Scientist: How does the starting design, a nanobody against a DUF3876 domain-containing protein from Bacteroidales, sit on its target?

Target: MYRKEYIPAQAVDSNFRMADLQGRWKNSFGSPEVEVVRSGHGYRITYSYKTGVSITTRLFRYGGTVFFNLYGWIAIYYDPLRDVLTLSTEGDYYRVED

Starting nanobody: QVQLQESGGGLVQAGGSLRLSCAASGRKSSRRFMGWFRQAPGKEREFVATIIRYTGRTYYTDSVKGRFTISRDNAKNTVYLQMNSLKPDDTAVYYCAADKYSTGGGLEAEYYDYWGQGTQVTVSS

This is the structural model for those sequences.
Amino acid sequence: MYRKEYIPAQAVDSNFRMADLQGRWKNSFGSPEVEVVRSGHGYRITYSYKTGVSITTRLFRYGGTVFFNLYGWIAIYYDPLRDVLTLSTEGDYYRVED
Amino acid sequence: QVQLQESGGGLVQAGGSLRLSCAASGRKSSRRFMGWFRQAPGKEREFVATIIRYTGRTYYTDSVKGRFTISRDNAKNTVYLQMNSLKPDDTAVYYCAADKYSTGGGLEAEYYDYWGQGTQVTVSS
């Protein structure tokens, strides 16, 4: 079976705030780094490609699910115990220390 | 490397309080979490409490919820465990621990990279 989506074992719980997602995040598989920032009354995510190109789009939250659209809808999961961000298309991200 | 130094242990009567401190020294602190474990004679080391660096979220083992409070003082690079309403069952060596880019969660001892020497807490009946 081929898997196209990453779903963390524990992160279906909506027990986190959007503010918890803020920061820079790095994937262990070499995916583009992402940054979540507060923008006005909402939040945005920026993909930073190794080429120097960046793409920024708005985050949405319905119920316990956070998502954005970048050539299709991408779900974001957060594990507050591990402080791990999971993008459904890219897998797990860990915070980058400033 | 990070070095952890616990203090504040001792002998106390049941119902009493103690405050444990864990001072971290060295370059670069833990990236995600610091916490406390304890080990009673003849038992495995067990999780007590942990605090997430970036969010400030705290997690506790069930037997200490409502009695123990973990906190962090970033200015002093120190983590505290305030232990109230102590019971004889809390008697153990208490260890401070911190991770270094662990992929696991802060409830499991195997995901902590740095450990202190331990401080004895003894609660008499």
């Amino acid at each position: 079976m081929y898997r196209k989506e990453y779903i963390p074992a524990q992160a279906v719980d909506s027990n986190f705030r959007m503010a918890d997602l803020q920061g820079r995040w790095k994937n262990s598989f070499g995916s583009p780094e992402v940054e979540v920032v507060r923008s006005g009354h909402g939040y945005r995510i920026t993909y930073s490609y190794k080429t120097g190109v960046s793409i920024t789009t708005r985050l949405f939250r319905y119920g316990g699910t956070v998502f954005f659209n970048l050539y299709g809808w991408i779900a974001i999961y957060y594990d507050p115990l591990r402080d791990v961000l999971t993008l459904s298309t890219e897998g797990d991200y860990y915070r980058v220390e400033d | 490397q990070v070095q952890l130094q616990e203090s504040g242990g001792g002998l106390v009567q049941a119902g009493g309080s103690l405050r444990l401190s864990c001072a971290a020294s060295g370059r670069k602190s833990s990236r995600r979490f610091m916490g406390w474990f304890r080990q009673a004679p003849g038992k495995e080391r067990e999780f007590v409490a942990t605090i997430i660096r970036y969010t400030g979220r705290t997690y506790y083992t069930d037997s200490v919820k409502g009695r123990f409070t973990i906190s962090r003082d970033n200015a002093k690079n120190t983590v505290y465990l305030q232990m109230n309403s102590l019971k004889p069952d809390d008697t153990a060596v208490y260890y401070c621990a911190a991770d270094k880019y662990s992929t696991g969660g802060g409830l499991e001892a195997e995901y902590y990279d740095y450990w202190g020497q331990g401080t004895q807490v003894t609660v008499s009946s």

Colleague: Structures and binding effects here all come from computation, not experiment. With sequential numbering along each chain, the binder's CDR1 and CDR3 meet target Arg82, in the Pro80–Arg82 loop. CDR2 touches that loop too, and forms salt bridges from Arg53 to target Glu97 and from Arg57 to target Asp20.

Scientist: The first trial is p.Gly104Ala in CDR3, where the glycine only grazes target Arg82. What happens?

Colleague: It is predicted to boost binding greatly and becomes the running best. Ala104 rests against target Tyr94, so its methyl group may fill a small gap. Binder Arg32 and Phe33 gain contact with target Asp83, Arg32 through a salt bridge, while Ile52 leaves it. Binder Arg32 and Thr103 lose hydrogen bonds to target Arg82.

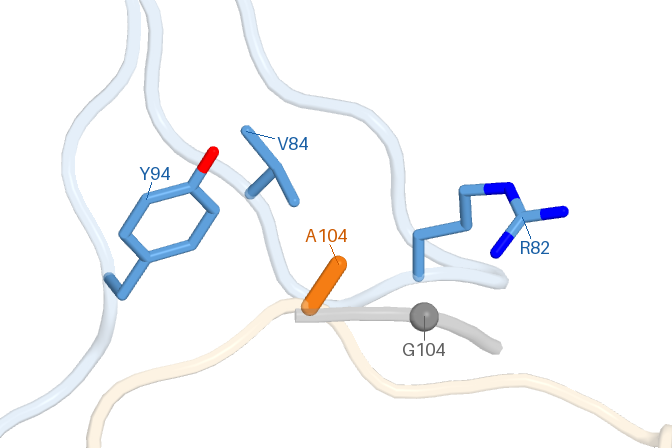
Substitution p.Gly104Ala near target Arg82, Val84 and Tyr94, with the old side chain gray, the new orange and the target blue. These views use one predicted model apiece and draw its polar contacts as dashes; the discussion ignores those that don't recur across predictions.

Scientist: Keeping Ala104, what about p.Ile52Thr with p.Arg57Tyr in CDR2? Ile52 brushes target Pro80 and Leu81. Arg57 pairs with target Asp20, lies against Pro80 and hydrogen-bonds to Asn15's backbone.

Colleague: The pair is predicted to bind far worse, with no reliable pose. Losing the salt bridge is a plausible cause, though either substitution could contribute.

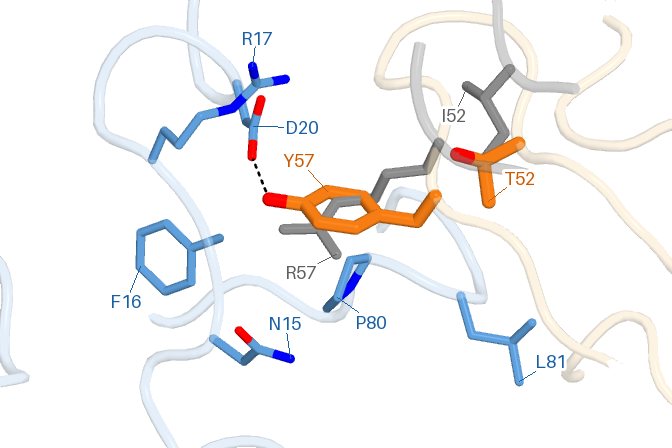
Substitutions p.Ile52Thr and p.Arg57Tyr near target Asn15, Asp20, Pro80 and Leu81.

Scientist: And p.Ile52Thr with p.Tyr54Ala, where the tyrosine leans on target Arg95?

Colleague: The predicted effect is strongly negative, and the placement is uncertain. Alanine cannot cover an arginine as a ring can, but Thr52, shared with the previous trial, may also be responsible.

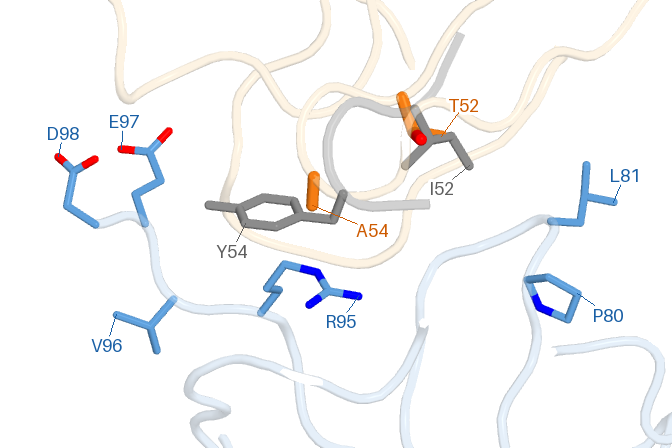
Substitutions p.Ile52Thr and p.Tyr54Ala near target Pro80, Leu81 and Arg95.

Scientist: In CDR3, Gly105's backbone hydrogen-bonds with target Arg82. What does p.Gly105Ile do?

Colleague: It is predicted to weaken binding sharply, leaving no dependable pose. A branched side chain may obstruct the close backbone approach that glycine allows.

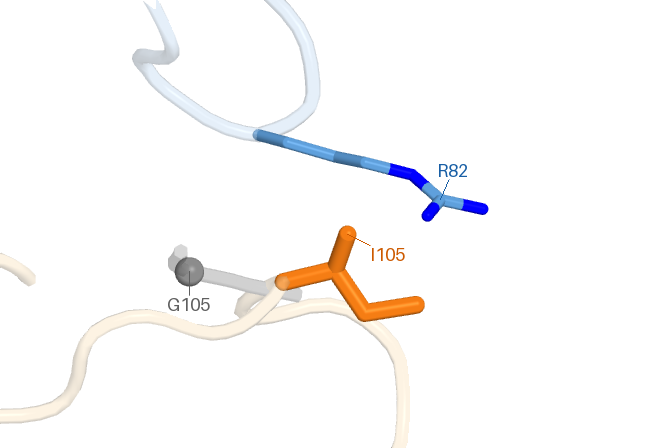
Substitution p.Gly105Ile beside target Arg82.

Scientist: How about p.Thr55Phe in CDR2? The threonine touches target Asp20, in a helix, and its backbone hydrogen-bonds to target Arg17.

Colleague: That is predicted to be very harmful, and no clear arrangement emerges. The ring is probably too bulky for this polar spot.

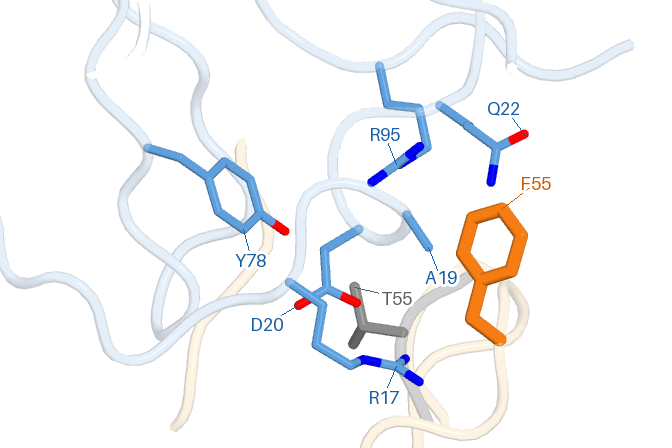
Substitution p.Thr55Phe near target Arg17 and Asp20.

Scientist: Suppose p.Arg57Gln comes alone, replacing the side chain that reaches target Asn15, Asp20 and Pro80.

Colleague: It is predicted to diminish binding greatly, with the pose in doubt. Glutamine can donate hydrogen bonds but is shorter and neutral, suggesting that arginine's reach and charge matter.

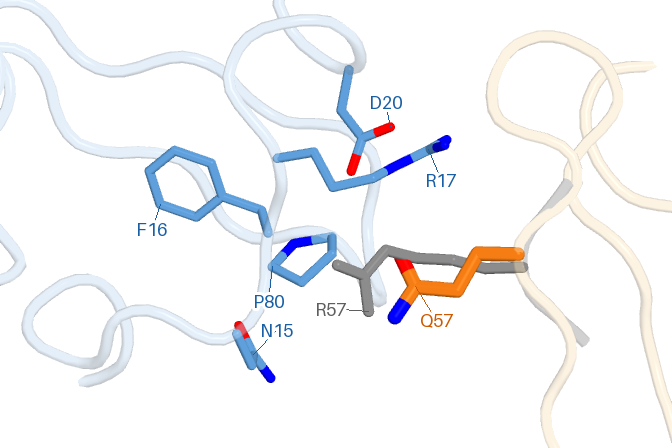
Substitution p.Arg57Gln near target Asn15, Asp20 and Pro80.

Scientist: Tyr111 in CDR3 lies against target Arg82 and hydrogen-bonds to it. How does p.Tyr111Trp fare?

Colleague: It is predicted to bind much worse and has no trustworthy placement. Tryptophan remains aromatic, but its larger ring may fit poorly, and it lacks the hydroxyl.

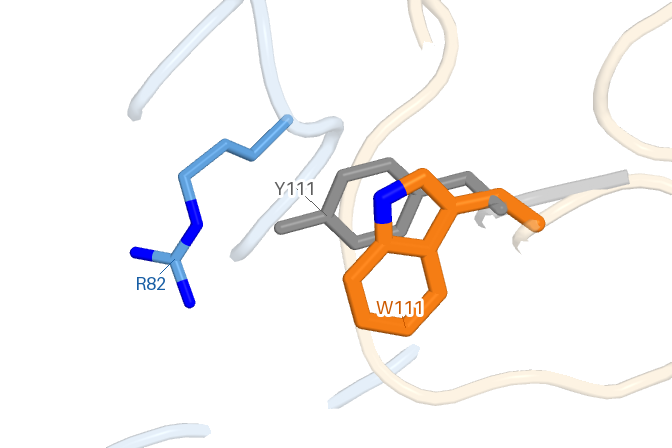
Substitution p.Tyr111Trp beside target Arg82.

Scientist: And p.Tyr111Asp, putting an acid in place of that ring beside target Arg82?

Colleague: Again the predicted effect is strongly negative, without a settled pose. Opposite charge apparently cannot replace tyrosine's particular shape and reach.

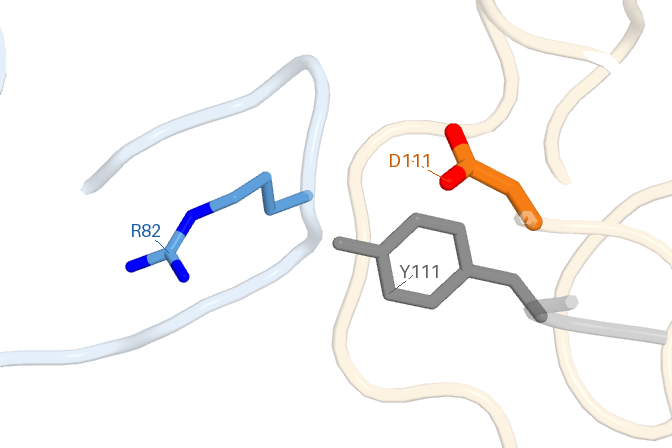
Substitution p.Tyr111Asp beside target Arg82.

Scientist: Next come p.Lys100Arg and p.Ser102Gly in CDR3. Lys100 has no lasting target contact, and Ser102 makes a backbone-to-backbone hydrogen bond with target Arg95, on a strand.

Colleague: Together they are predicted to strengthen binding, and both join Ala104 in the running best. Gly102 keeps that bond, and Arg100 still has no steady partner. These contacts don't explain the gain, and neither substitution can be credited alone.

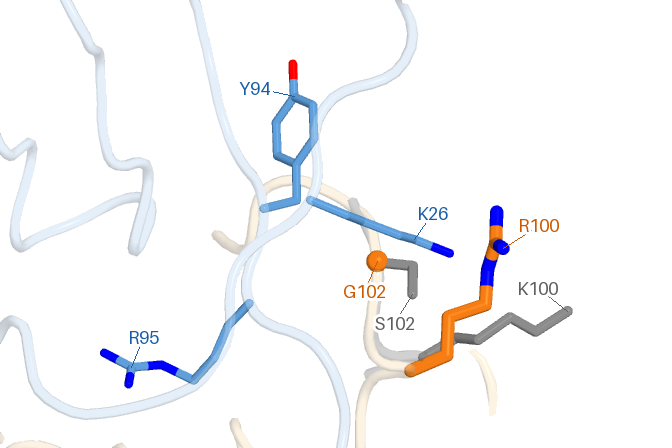
Substitutions p.Lys100Arg and p.Ser102Gly near target Lys26, Tyr94 and Arg95.

Scientist: On that design, what does p.Phe33Ser do? This CDR1 ring sits against target Asp83.

Colleague: It is predicted to be very harmful, and the binder finds no convincing position. Serine may leave a hollow where the ring supported the interface.

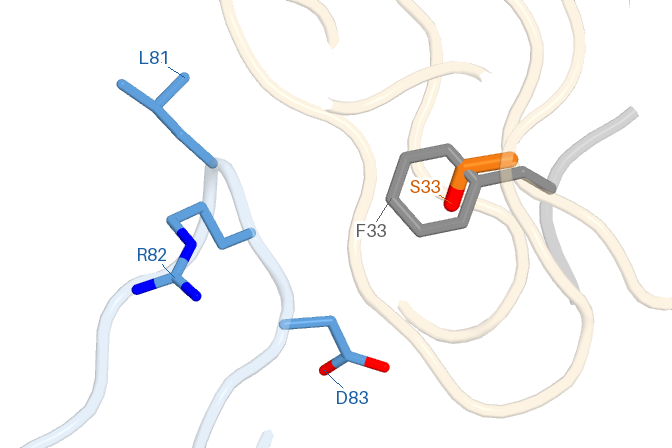
Substitution p.Phe33Ser near target Leu81, Arg82 and Asp83.

Scientist: What if p.Phe33Leu replaces that ring, alongside p.Tyr59Leu in CDR2? Tyr59 touches target Leu81 and hydrogen-bonds to Pro80's backbone.

Colleague: The combination is predicted to weaken binding greatly, with no reliable pose. Leucine stays hydrophobic, but both flat rings and a hydroxyl are gone, and any of these could matter.

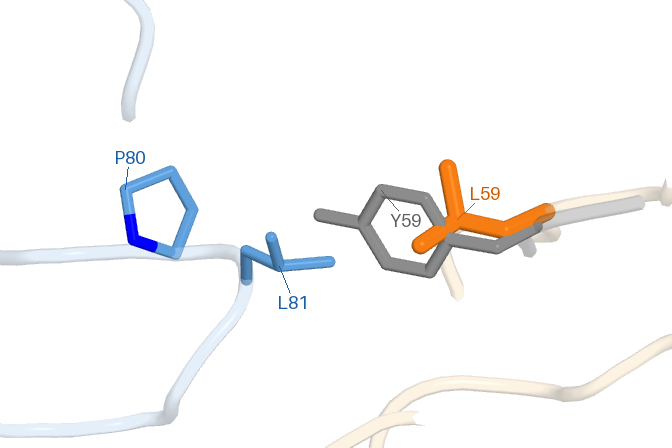
Substitution p.Tyr59Leu near target Pro80 and Leu81, overlaid on the earlier pose.

Scientist: Back at Arg57, with its links to target Asn15, Asp20 and Pro80, what about p.Arg57Met?

Colleague: It is predicted to bind worse. Met57 nestles against target Phe16 and Pro80, but the salt bridge and hydrogen bond disappear. As with glutamine, a neutral side chain seems unable to make up for them.

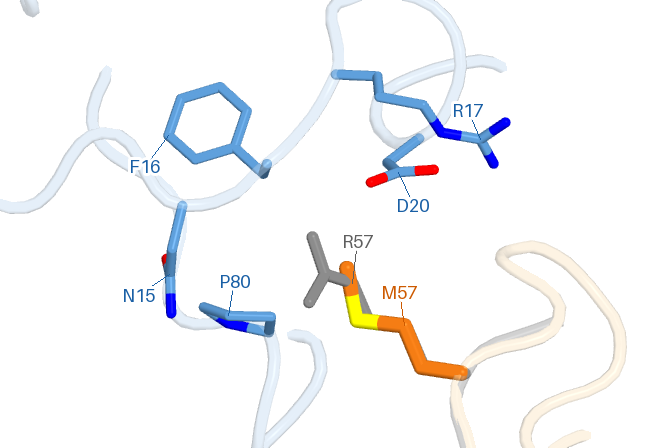
Substitution p.Arg57Met near target Asn15, Phe16, Asp20 and Pro80.

Scientist: Consider p.Tyr59Gly with p.Gly105Glu. Tyr59 contacts target Pro80 and Leu81, while Gly105 pairs backbones with target Arg82.

Colleague: The predicted effect is heavily negative, and the placement is unresolved. Removing the ring could cost packing, and glutamate could crowd the backbone pairing, but the two cannot be separated.

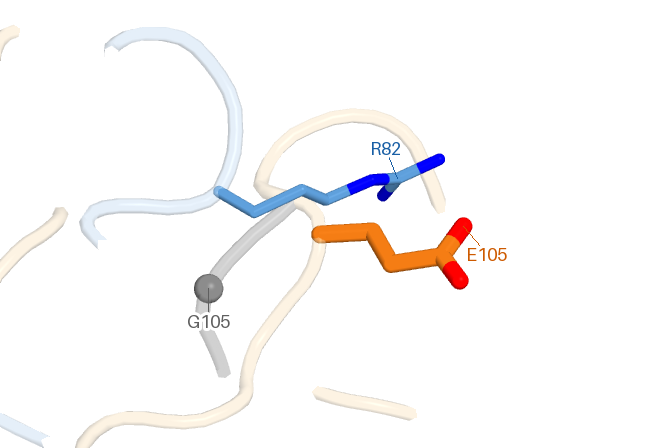
Substitution p.Gly105Glu beside target Arg82, overlaid on the earlier pose.

Scientist: And p.Tyr59Trp with p.Gly105Glu, changing those same contacts with the target's Pro80–Arg82 loop?

Colleague: This too is predicted to diminish binding sharply, with no clear pose. Every variant with a side chain at 105 fares poorly, which suggests little room there, though tryptophan may contribute.

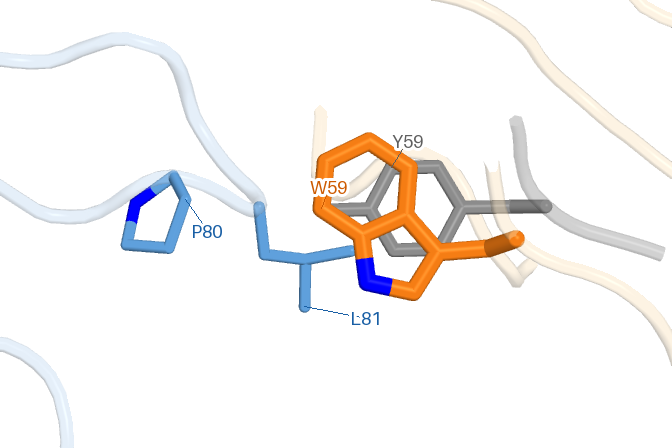
Substitution p.Tyr59Trp near target Pro80 and Leu81.

Scientist: What about p.Arg32Glu in CDR1 with p.Glu108Ser in CDR3? Arg32 forms a salt bridge with target Asp83 and touches Arg95, and Glu108 forms one with target Arg82.

Colleague: They are predicted to be very harmful, leaving the arrangement uncertain. Both charge pairs are removed, and Glu32 might repel target Asp83, but their separate costs are unknown.

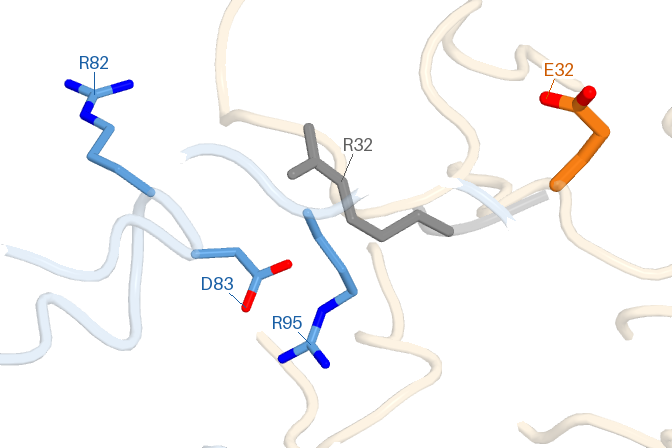
Substitution p.Arg32Glu near target Arg82, Asp83 and Arg95, overlaid on the earlier pose.

Scientist: Then p.Thr55Lys with p.Gly102Ile? Thr55 meets target Arg17 and Asp20, and Gly102 pairs backbones with target Arg95.

Colleague: That variant is predicted to bind far worse and lacks a dependable pose. Extra bulk at either position could disturb a backbone hydrogen bond.

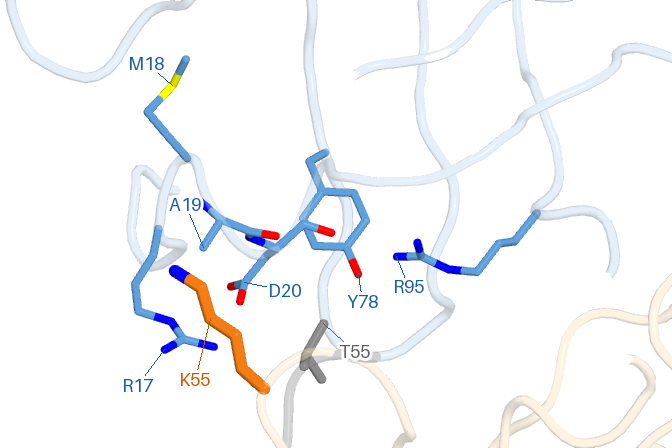
Substitution p.Thr55Lys near target Arg17 and Asp20, overlaid on the earlier pose.

Scientist: How do p.Tyr59Phe and p.Tyr101Lys fare? Tyr59 contacts target Pro80 and Leu81, and Tyr101 in CDR3 lies against target Val96 and Glu97.

Colleague: They are predicted to weaken binding greatly, with no convincing placement. Phenylalanine lacks the hydroxyl that likely bonds to Pro80, and lysine gives up a broad packing surface. Either loss might be responsible.

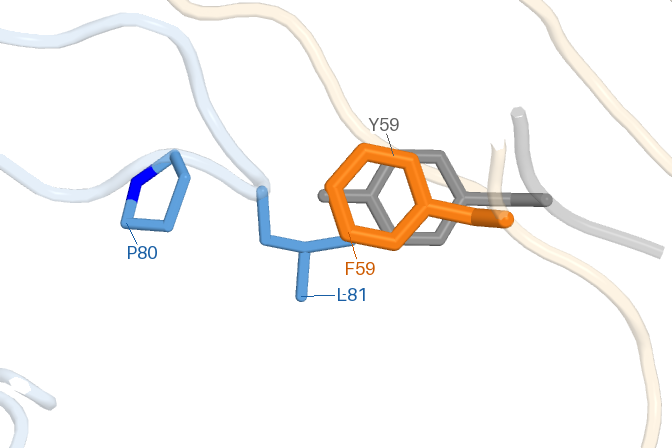
Substitution p.Tyr59Phe near target Pro80 and Leu81.

Scientist: Which design comes out best overall?

Colleague: The one carrying p.Lys100Arg, p.Ser102Gly and p.Gly104Ala. It is predicted to bind far better than the start, although confidence in its interface is only moderate.

Final nanobody: QVQLQESGGGLVQAGGSLRLSCAASGRKSSRRFMGWFRQAPGKEREFVATIIRYTGRTYYTDSVKGRFTISRDNAKNTVYLQMNSLKPDDTAVYYCAADRYGTAGGLEAEYYDYWGQGTQVTVSS

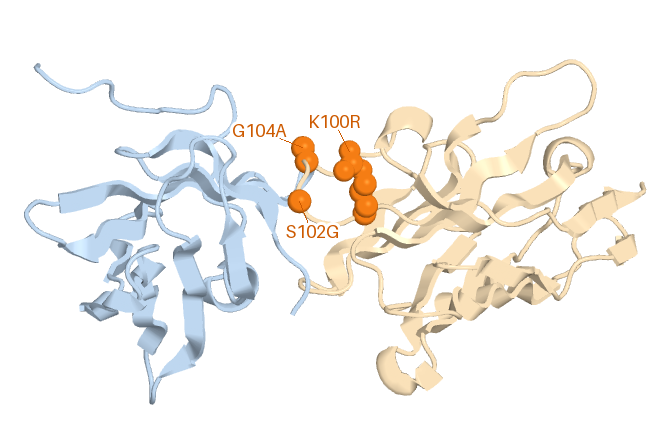
The final complex, with the target pale blue, the binder pale orange and changed side chains as orange spheres.

Scientist: So what does this target want from a binder?

Colleague: The predictions favor surrounding its Pro80–Asp83 stretch. Binder Tyr59 and Leu107 cover target Leu81, binder Gly105, Glu108 and Tyr111 engage target Arg82, and binder Arg32 and Phe33 meet target Asp83. On one flank, binder Arg57 supplies a long, positive side chain for target Asp20. On the other, binder Arg31 and Arg53 pair with target Glu97 and Asp98, with Tyr54 and Tyr101 packing nearby.

They also favor small residues in CDR3: alanine at 104, glycine at 105 and, together with Arg100, glycine at 102. Single substitutions argue against neutralizing Arg57, shrinking Phe33, adding bulk at 55 or 105, and swapping Tyr111 for tryptophan or aspartate. Keeping Arg32, Ile52, Tyr54, Tyr59, Tyr101 and Glu108 also looks prudent, though that rests on paired substitutions.